# Designing a nanobody against an Oncorhynchus UPAR/Ly6 protein

The target is a UPAR/Ly6 domain-containing protein from Oncorhynchus: VFVFCTGFLLFTVDCCGLRCNLCIGNGCRNTVETCRIDHDTCATVIFKYPLPISYFKRCMKMSAYMLLGSNKDIDAYCCTTNQCN

The starting nanobody, numbered sequentially rather than by an antibody scheme: QVQLVESGGGVVQTGDSLMLSCTVSGHTFITHAVGWFRQTPRKQREFVAAIRWRDGSTIYGNSVKGRFTVSRDNAKNMVYLRMNSLKPEDTAVYFCAVNRIADVPLDEDDFYMYWGQGTQVTVSS

Backbone model:
Amino acid sequence: VFVFCTGFLLFTVDCCGLRCNLCIGNGCRNTVETCRIDHDTCATVIFKYPLPISYFKRCMKMSAYMLLGSNKDIDAYCCTTNQCN
Amino acid sequence: QVQLVESGGGVVQTGDSLMLSCTVSGHTFITHAVGWFRQTPRKQREFVAAIRWRDGSTIYGNSVKGRFTVSRDNAKNMVYLRMNSLKPEDTAVYFCAVNRIADVPLDEDDFYMYWGQGTQVTVSS
């Protein structure tokens, strides 16, 4: 059974979980991934070392995101609305 | 940029052994660990095994402990998964992946940033 997420039509559709931008590595193009049930945030993670700086964007568990952010060589950002990262 | 290529998959019988290889290329000096994961159409991706690049220490998923062995050859930038006593439930696409972060759980796929394309292993009855 599915719920239409935009509110005006009721028929069987998947009610989307969180969707996040997916991008791995410098110069990547964003694509969109639908998060699996245990991923509750969209993350951007930046590795400051070694140079050159590299990053990724994707769905993550909040707990994984928080652990990454505790590392002094990593800047991590998260948000909880679709494609907010 | 780190690149990974798996090889060695195929069709085998219950009880057989198979060895998978993973070639790690690119910025290999940032590699902290290499992990093996597997995916079937019906289940979430499952941790199989991991090996730390520098000291060779290993961890294994409970479903494969005692049957599978992960090893590495740092000079060749290769990681191997030796799979013994294969069962039909080991049928999956097997992926290798790179973790570049110290002090994170190696059995959590969220901590692996670079992934190979996967190699199919099929175990017949």
């Amino acid at each position: 059974v599915f719920v239409f997420c935009t509110g005006f039509l009721l028929f069987t559709v998947d009610c989307c979980g969180l969707r996040c931008n997916l991008c791995i590595g410098n110069g990547c193009r964003n694509t969109v991934e639908t998060c699996r049930i245990d991923h509750d945030t969209c993350a951007t993670v930046i590795f400051k070392y070694p140079l050159p700086i590299s990053y990724f964007k994707r769905c993550m568990k909040m707990s994984a995101y928080m652990l990454l952010g505790s590392n002094k060589d990593i800047d991590a950002y998260c948000c909880t609305t679709n494609q907010c990262n | 940029q780190v690149q990974l290529v798996e090889s060695g998959g195929g069709v085998v019988q219950t009880g057989d052994s198979l060895m998978l290889s993973c070639t790690v290329s690119g910025h290999t000096f940032i590699t902290h660990a290499v992990g093996w994961f597997r995916q079937t159409p019906r289940k979430q991706r499952e941790f199989v095994a991991a090996i730390r690049w520098r000291d060779g220490s290993t961890i294994y998923g409970n479903s494969v402990k005692g049957r599978f062995t992960v090893s590495r050859d740092n000079a060749k930038n290769m990681v191997y998964l030796r799979m013994n006593s294969l069962k039909p439930e080991d049928t999956a696409v097997y992926f290798c992946a790179v973790n570049r972060i110290a002090d994170v759980p190696l059995d959590e796929d969220d901590f692996y940033m670079y992934w190979g394309q996967g190699t199919q292993v099929t175990v017949s009855s």

All structures and effects on binding described here come from computer prediction, not from laboratory measurement.

## CDR3 and the target's nonpolar surface

Trial 1 makes R100→H and F111→E in the binder's CDR3 loop. R100 lies against target F47 and hydrogen-bonds to S54 and the Y49 backbone, while F111 rests on the target's helix at A64, L67 and L68. Predicted affinity declines steeply from the starting design, which remains the baseline. No reliable pose emerges. Placing a charge on the nonpolar helix is a plausible cause, although histidine may also be too short for arginine's hydrogen bonds.

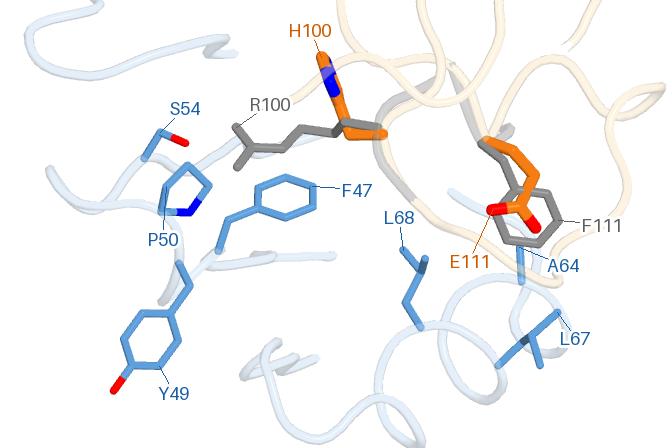
F111→E and R100→H on the baseline pose, with old side chains gray, new ones orange and target residues, including F47, S54 and L68, blue. Here and below, any dashes link polar atoms that lie close in one sampled model; the description keeps to bonds found in a majority of the models.

Trial 2 combines D55→S, R100→Y and V104→Q. Binder D55, in CDR2, has no steady contact, R100 meets target F47, Y49 and S54, and V104 touches target L67. For this variant, predicted binding improves, and all three changes enter the baseline. The pose shifts: Y100 lies against target I53, and Q104 touches L67 and L68 while hydrogen-bonding to the L67 backbone. Binder I101 gains target F56, though D110 loses its salt bridge to target R58. The new nonpolar contacts may outweigh the lost polar ones, but no single change can take the credit.

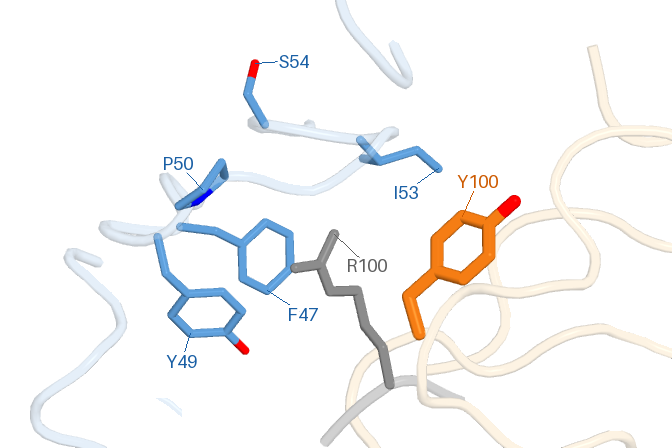
R100→Y beside target F47, I53 and S54.

Trial 3 makes Y100→W, I101→T and Y114→L. Y100 touches target I53, I101 sits among target F47, F56 and L68, and Y114 meets target I24. Against the baseline, the variant loses heavily on predicted binding and is dropped. Its placement is uncertain, but the smaller, more polar threonine probably suits the oily surroundings of position 101 poorly.

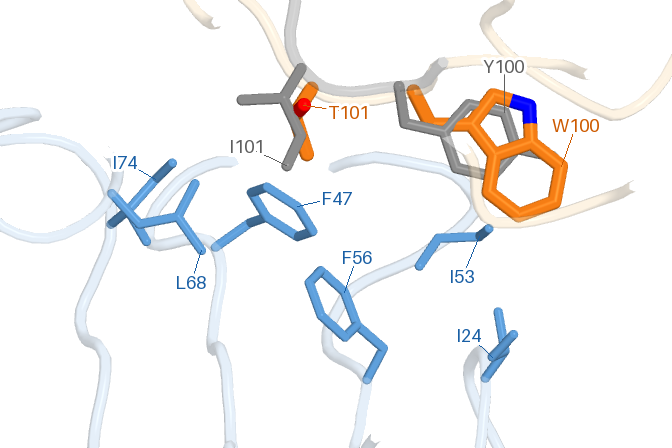
I101→T and Y100→W on the baseline pose, near target F47, I53, F56 and L68.

## The acidic stretch and the target's helix

Trial 4 brings F29→P, D103→T and D110→G. F29 touches target P52, and D103 grazes target N71. D110 hydrogen-bonds to target H39, makes backbone hydrogen bonds with R58 and K61, forms a salt bridge with K61, and contacts M60 and A64. In the prediction, this mutant looks like a long step backward, and it is set aside. No dependable pose is found. Glycine removes the side chain at the center of a polar network, a likely cost, though the other changes may contribute.

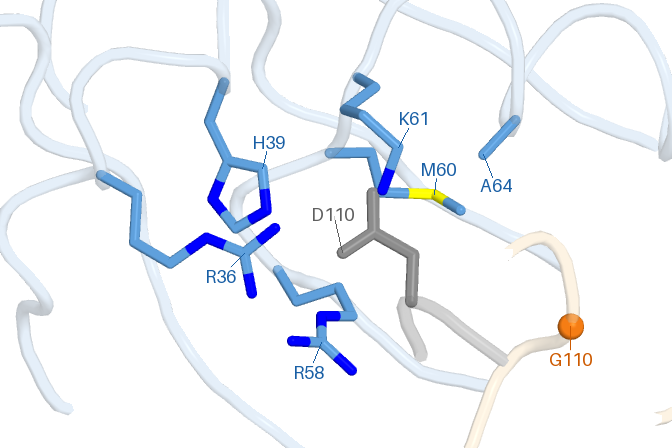
D110→G on the baseline pose, among target H39, R58 and K61.

Trial 5 joins two reversions, Y100→R and Q104→V, with D109→E. Y100 touches target I53, Q104 holds target L67 and L68, and D109 pairs with target R36 and K61. Modeling suggests that the binder roughly retains its affinity, and the baseline stays. R100 regains target F47 and S54, V104 only brushes L68, and E109 pairs with R36 alone. A backbone hydrogen bond from binder A102 to target N71 and a restored salt bridge from D110 to target R58 may offset the losses.

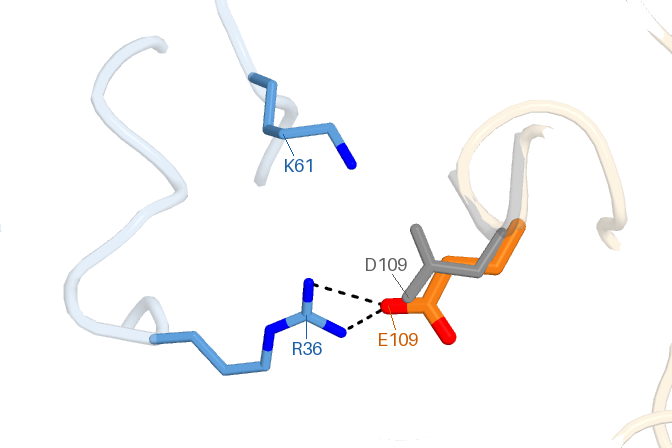
D109→E beside target R36 and K61.

Trial 6 pairs Q104→V with F111→Y. Both old residues touch target L67 and L68, and F111 also reaches M60 and A64. The predicted call is reduced binding, so neither change is kept. V104 contacts only L67, without the hydrogen bond, while Y111 hydrogen-bonds to the A64 backbone but leaves M60. The new bond apparently does not repay what is lost at the two positions.

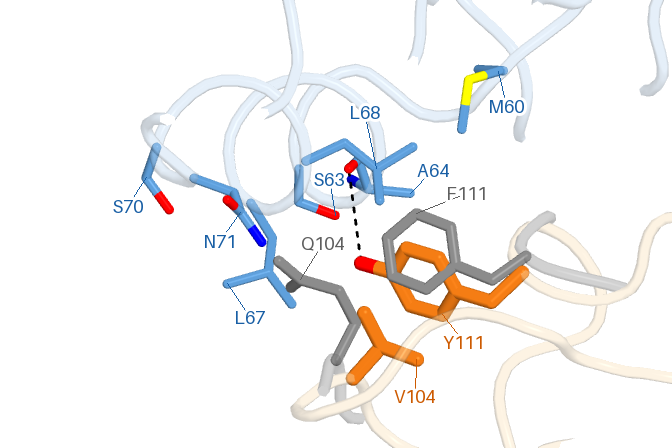
F111→Y and Q104→V near target M60, A64, L67 and L68.

Trial 7 makes D109→T and D110→R. D109 forms salt bridges with target R36 and K61, and D110 ties together target H39, R58 and K61. Computed affinity falls far below the baseline, which stands. The variant cannot be placed reliably. Removing two negative charges and adding a positive one probably sets the loop against this basic patch.

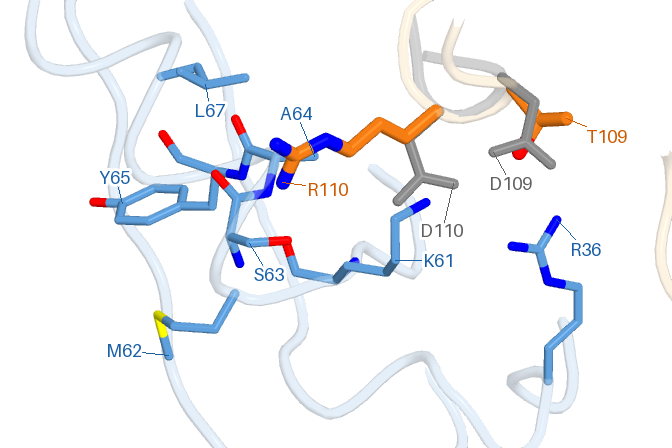
D110→R and D109→T on the baseline pose, near target R36, K61 and A64.

## The two flanks of CDR3

Trial 8 makes N99→T and A102→P, at binder positions with no steady hold on the target. For this variant, binding is expected to improve, and both changes join the baseline. T99 still makes no steady contact, and P102 just grazes target L51. Binder M113 gains target I53, while I101 loses target F56 and Q104 loses its hydrogen bond. These contacts do not explain the gain. Proline and branched threonine restrict the backbone, so they may favor the loop's bound shape.

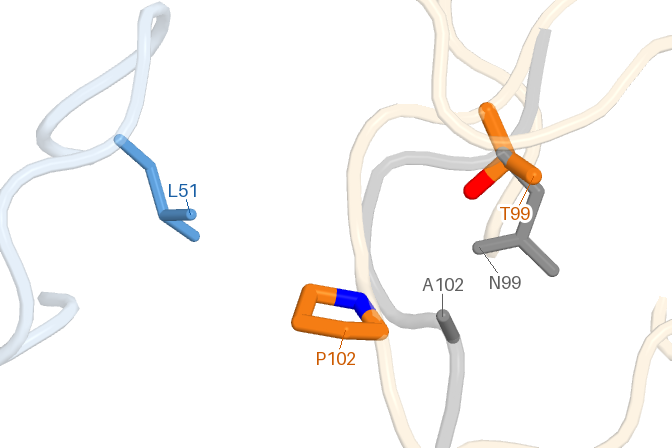
A102→P and N99→T with target L51.

Trial 9 combines Y100→S, P105→Y and F111→D. Y100 meets target I53, P105 touches target L67, and F111 covers target M60, A64, L67 and L68. Against the baseline, the variant is predicted to lose by a wide margin and is discarded. No trustworthy pose results. As in trial 1, an acid at 111 probably clashes with nonpolar surroundings, though again it does not come alone.

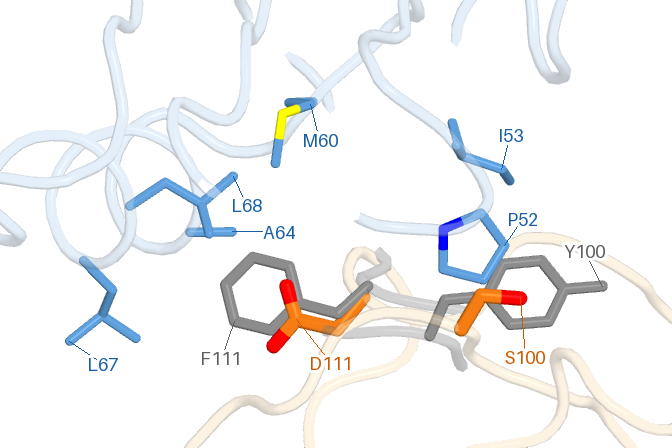
F111→D and Y100→S on the baseline pose, near target I53, M60 and L68.

Trial 10 makes D109→V and M113→Y. D109 pairs with target R36 and K61, while M113 lies among target I24, I53 and F56. As modeled, the mutant looks like a major setback, and it is not kept. Its position on the target is unresolved. Valine cannot form salt bridges, and a rigid tyrosine ring may not fit where flexible methionine does.

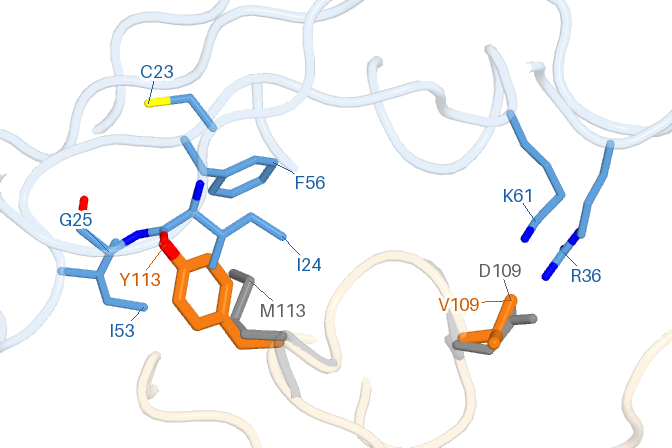
M113→Y and D109→V on the baseline pose, near target I24, R36, F56 and K61.

## Around target H39, K61 and I24

Trial 11 makes D110→E and Y114→F. D110 sits in its network with target H39, R58 and K61, and Y114 leans on target I24. Modeling suggests that the binder loses much of its affinity, so the baseline holds. Although both changes are conservative, no clear pose survives. Glutamate's extra carbon may misplace the charge, or the tyrosine hydroxyl may matter in a way its contacts do not show.

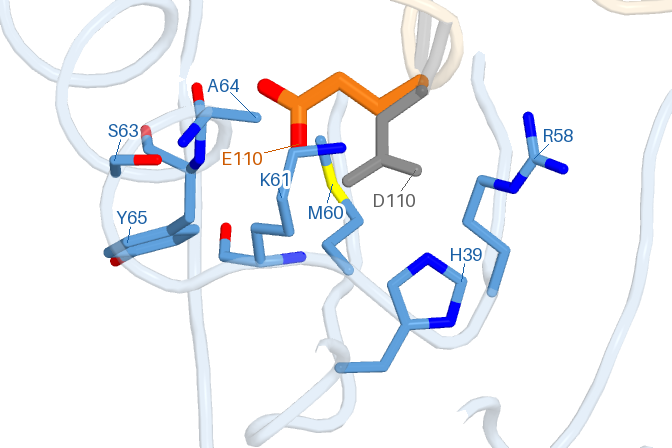
D110→E on the baseline pose, with target H39, R58 and K61.

Trial 12 combines P102→L, D110→E and Y114→R. P102 brushes target L51, D110 engages target H39, R58 and K61, and Y114 touches target I24. The predicted call is sharply reduced binding, and nothing carries forward. Again there is no reliable pose. Suspicion of glutamate at 110 grows, but both trials containing it also replace Y114, so the effects cannot be separated.

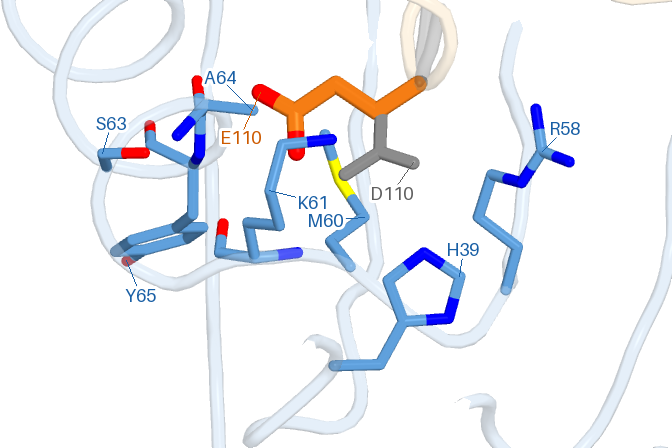
D110→E on the baseline pose, among target H39, M60, K61 and A64.

## CDR1 and the contacts along the helix

Trial 13 pairs I30→Y, in CDR1, with E108→M. I30 touches target P52, and E108 forms a salt bridge with target K61 while contacting A64. Predicted affinity declines from the baseline, which is retained. Y30 still meets P52 and M108 still meets A64, but the salt bridge is gone, and binder Y100 moves from target I53 to L51. The lost charge pair is a plausible cause, as is that rearrangement.

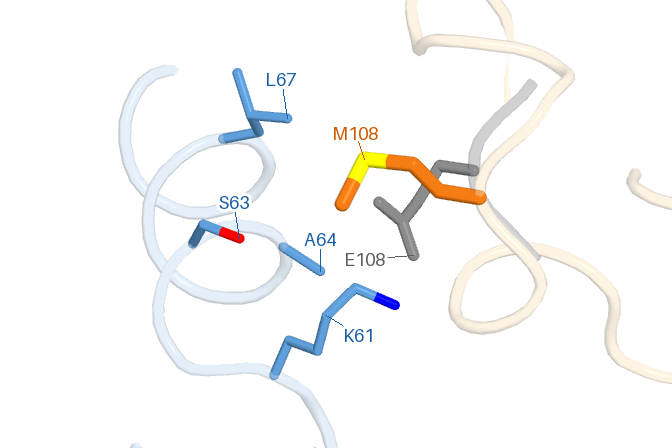
E108→M beside target K61 and A64.

Trial 14 makes I30→Q, P102→V and F111→L. I30 rests on target P52, P102 grazes target L51, and F111 spans target M60, A64, L67 and L68. For this variant, computed binding deteriorates greatly, and the changes are dropped. Q30 only skims P52, V102 lightly touches target Y49 and N71, and L111 keeps L68 alone. Leucine is nonpolar but seems too small to cover the same surface, and losing the proline may add to the cost.

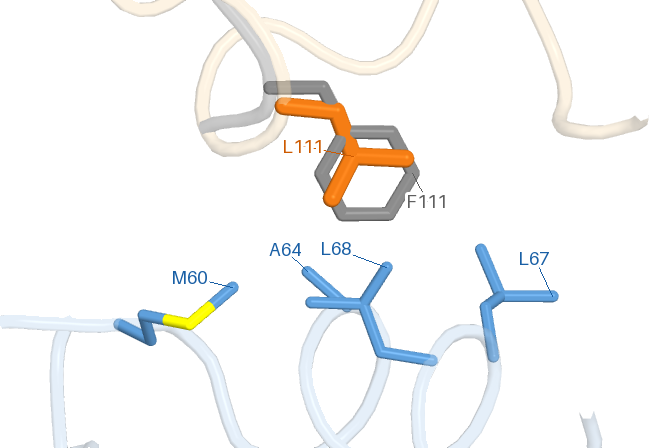
F111→L with target M60, A64, L67 and L68.

## The aromatic residues of CDR3

Trial 15 makes the reversions Y100→R and Q104→V. In this baseline, Y100 touches target I53 and Q104 touches target L68. The pair loses heavily on predicted binding and is not adopted. R100 returns to target F47 and S54, and V104 to L67. The pose shifts, giving binder D110 salt bridges to target R36 and R58 but taking nonpolar contacts from binder I30, P105 and E108. The same reversions roughly tie in trial 5, with E109 and without T99 and P102, so their effect probably depends on the rest of the loop.

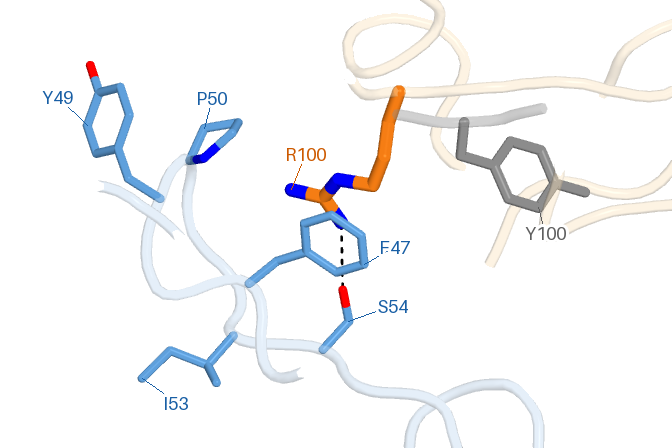
Y100→R near target F47, I53 and S54.

Trial 16 makes F111→M and Y114→K. F111 covers target M60 and the helix, and Y114 contacts target I24. The modeled mutant looks like a large step backward, leaving the baseline in place. It finds no convincing pose. Both changes trade a broad ring for a flexible chain, and lysine adds a charge near a nonpolar partner, so either could be responsible.

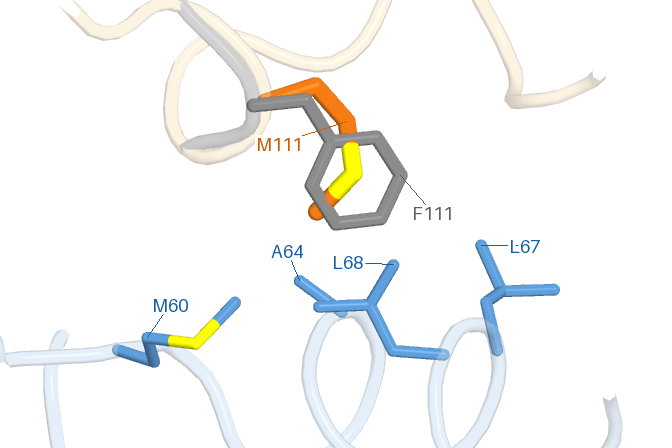
F111→M on the baseline pose, near target M60, A64, L67 and L68.

Trial 17 combines Y100→F, Y112→L and Y114→F. Y100 touches target I53, Y112 makes a backbone hydrogen bond with target R58, and Y114 meets target I24. Modeling suggests a severe loss of affinity, and the variant is rejected. No pose is secure, and the old contacts offer little explanation, since none obviously needs a hydroxyl. The tyrosines may help shape the loop itself.

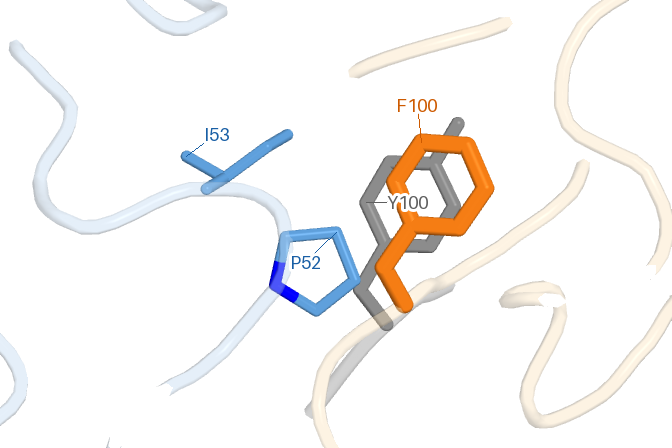
Y100→F on the baseline pose, beside target P52 and I53.

## The interface as a whole

The best design comes from trial 8 and carries D55→S, N99→T, R100→Y, A102→P and V104→Q. It is predicted to bind far better than the start, with moderate confidence in the modeled interface.

Its sequence is: QVQLVESGGGVVQTGDSLMLSCTVSGHTFITHAVGWFRQTPRKQREFVAAIRWRSGSTIYGNSVKGRFTVSRDNAKNMVYLRMNSLKPEDTAVYFCAVTYIPDQPLDEDDFYMYWGQGTQVTVSS

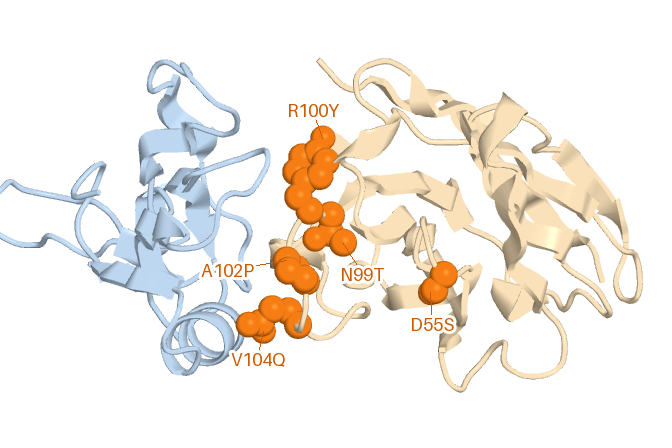
The final complex, with the target pale blue, the binder pale orange and side chains that differ from the start as orange spheres.

The predictions favor a CDR3 that matches two kinds of target surface. Facing the polar patch of target R36, H39, R58 and K61, they favor acids at binder positions 108 to 110, particularly aspartate at 110, with glutamate tolerated at 109 in one combination. Facing the nonpolar surface, they favor binder F111 over target M60 and the helix, I101 against target F47 and L68, and M113 and Y114 around target I24. Binder Y100 with Q104, and T99 with P102, are favored as combinations, and Y112 supplies a backbone hydrogen bond to target R58.

The predictions argue against removing or reversing the acidic charges, replacing the phenylalanine at 111, making position 101 polar, or exchanging the CDR3 tyrosines, even for similar residues. Since every trial changes several residues together, each preference for a single position remains an inference.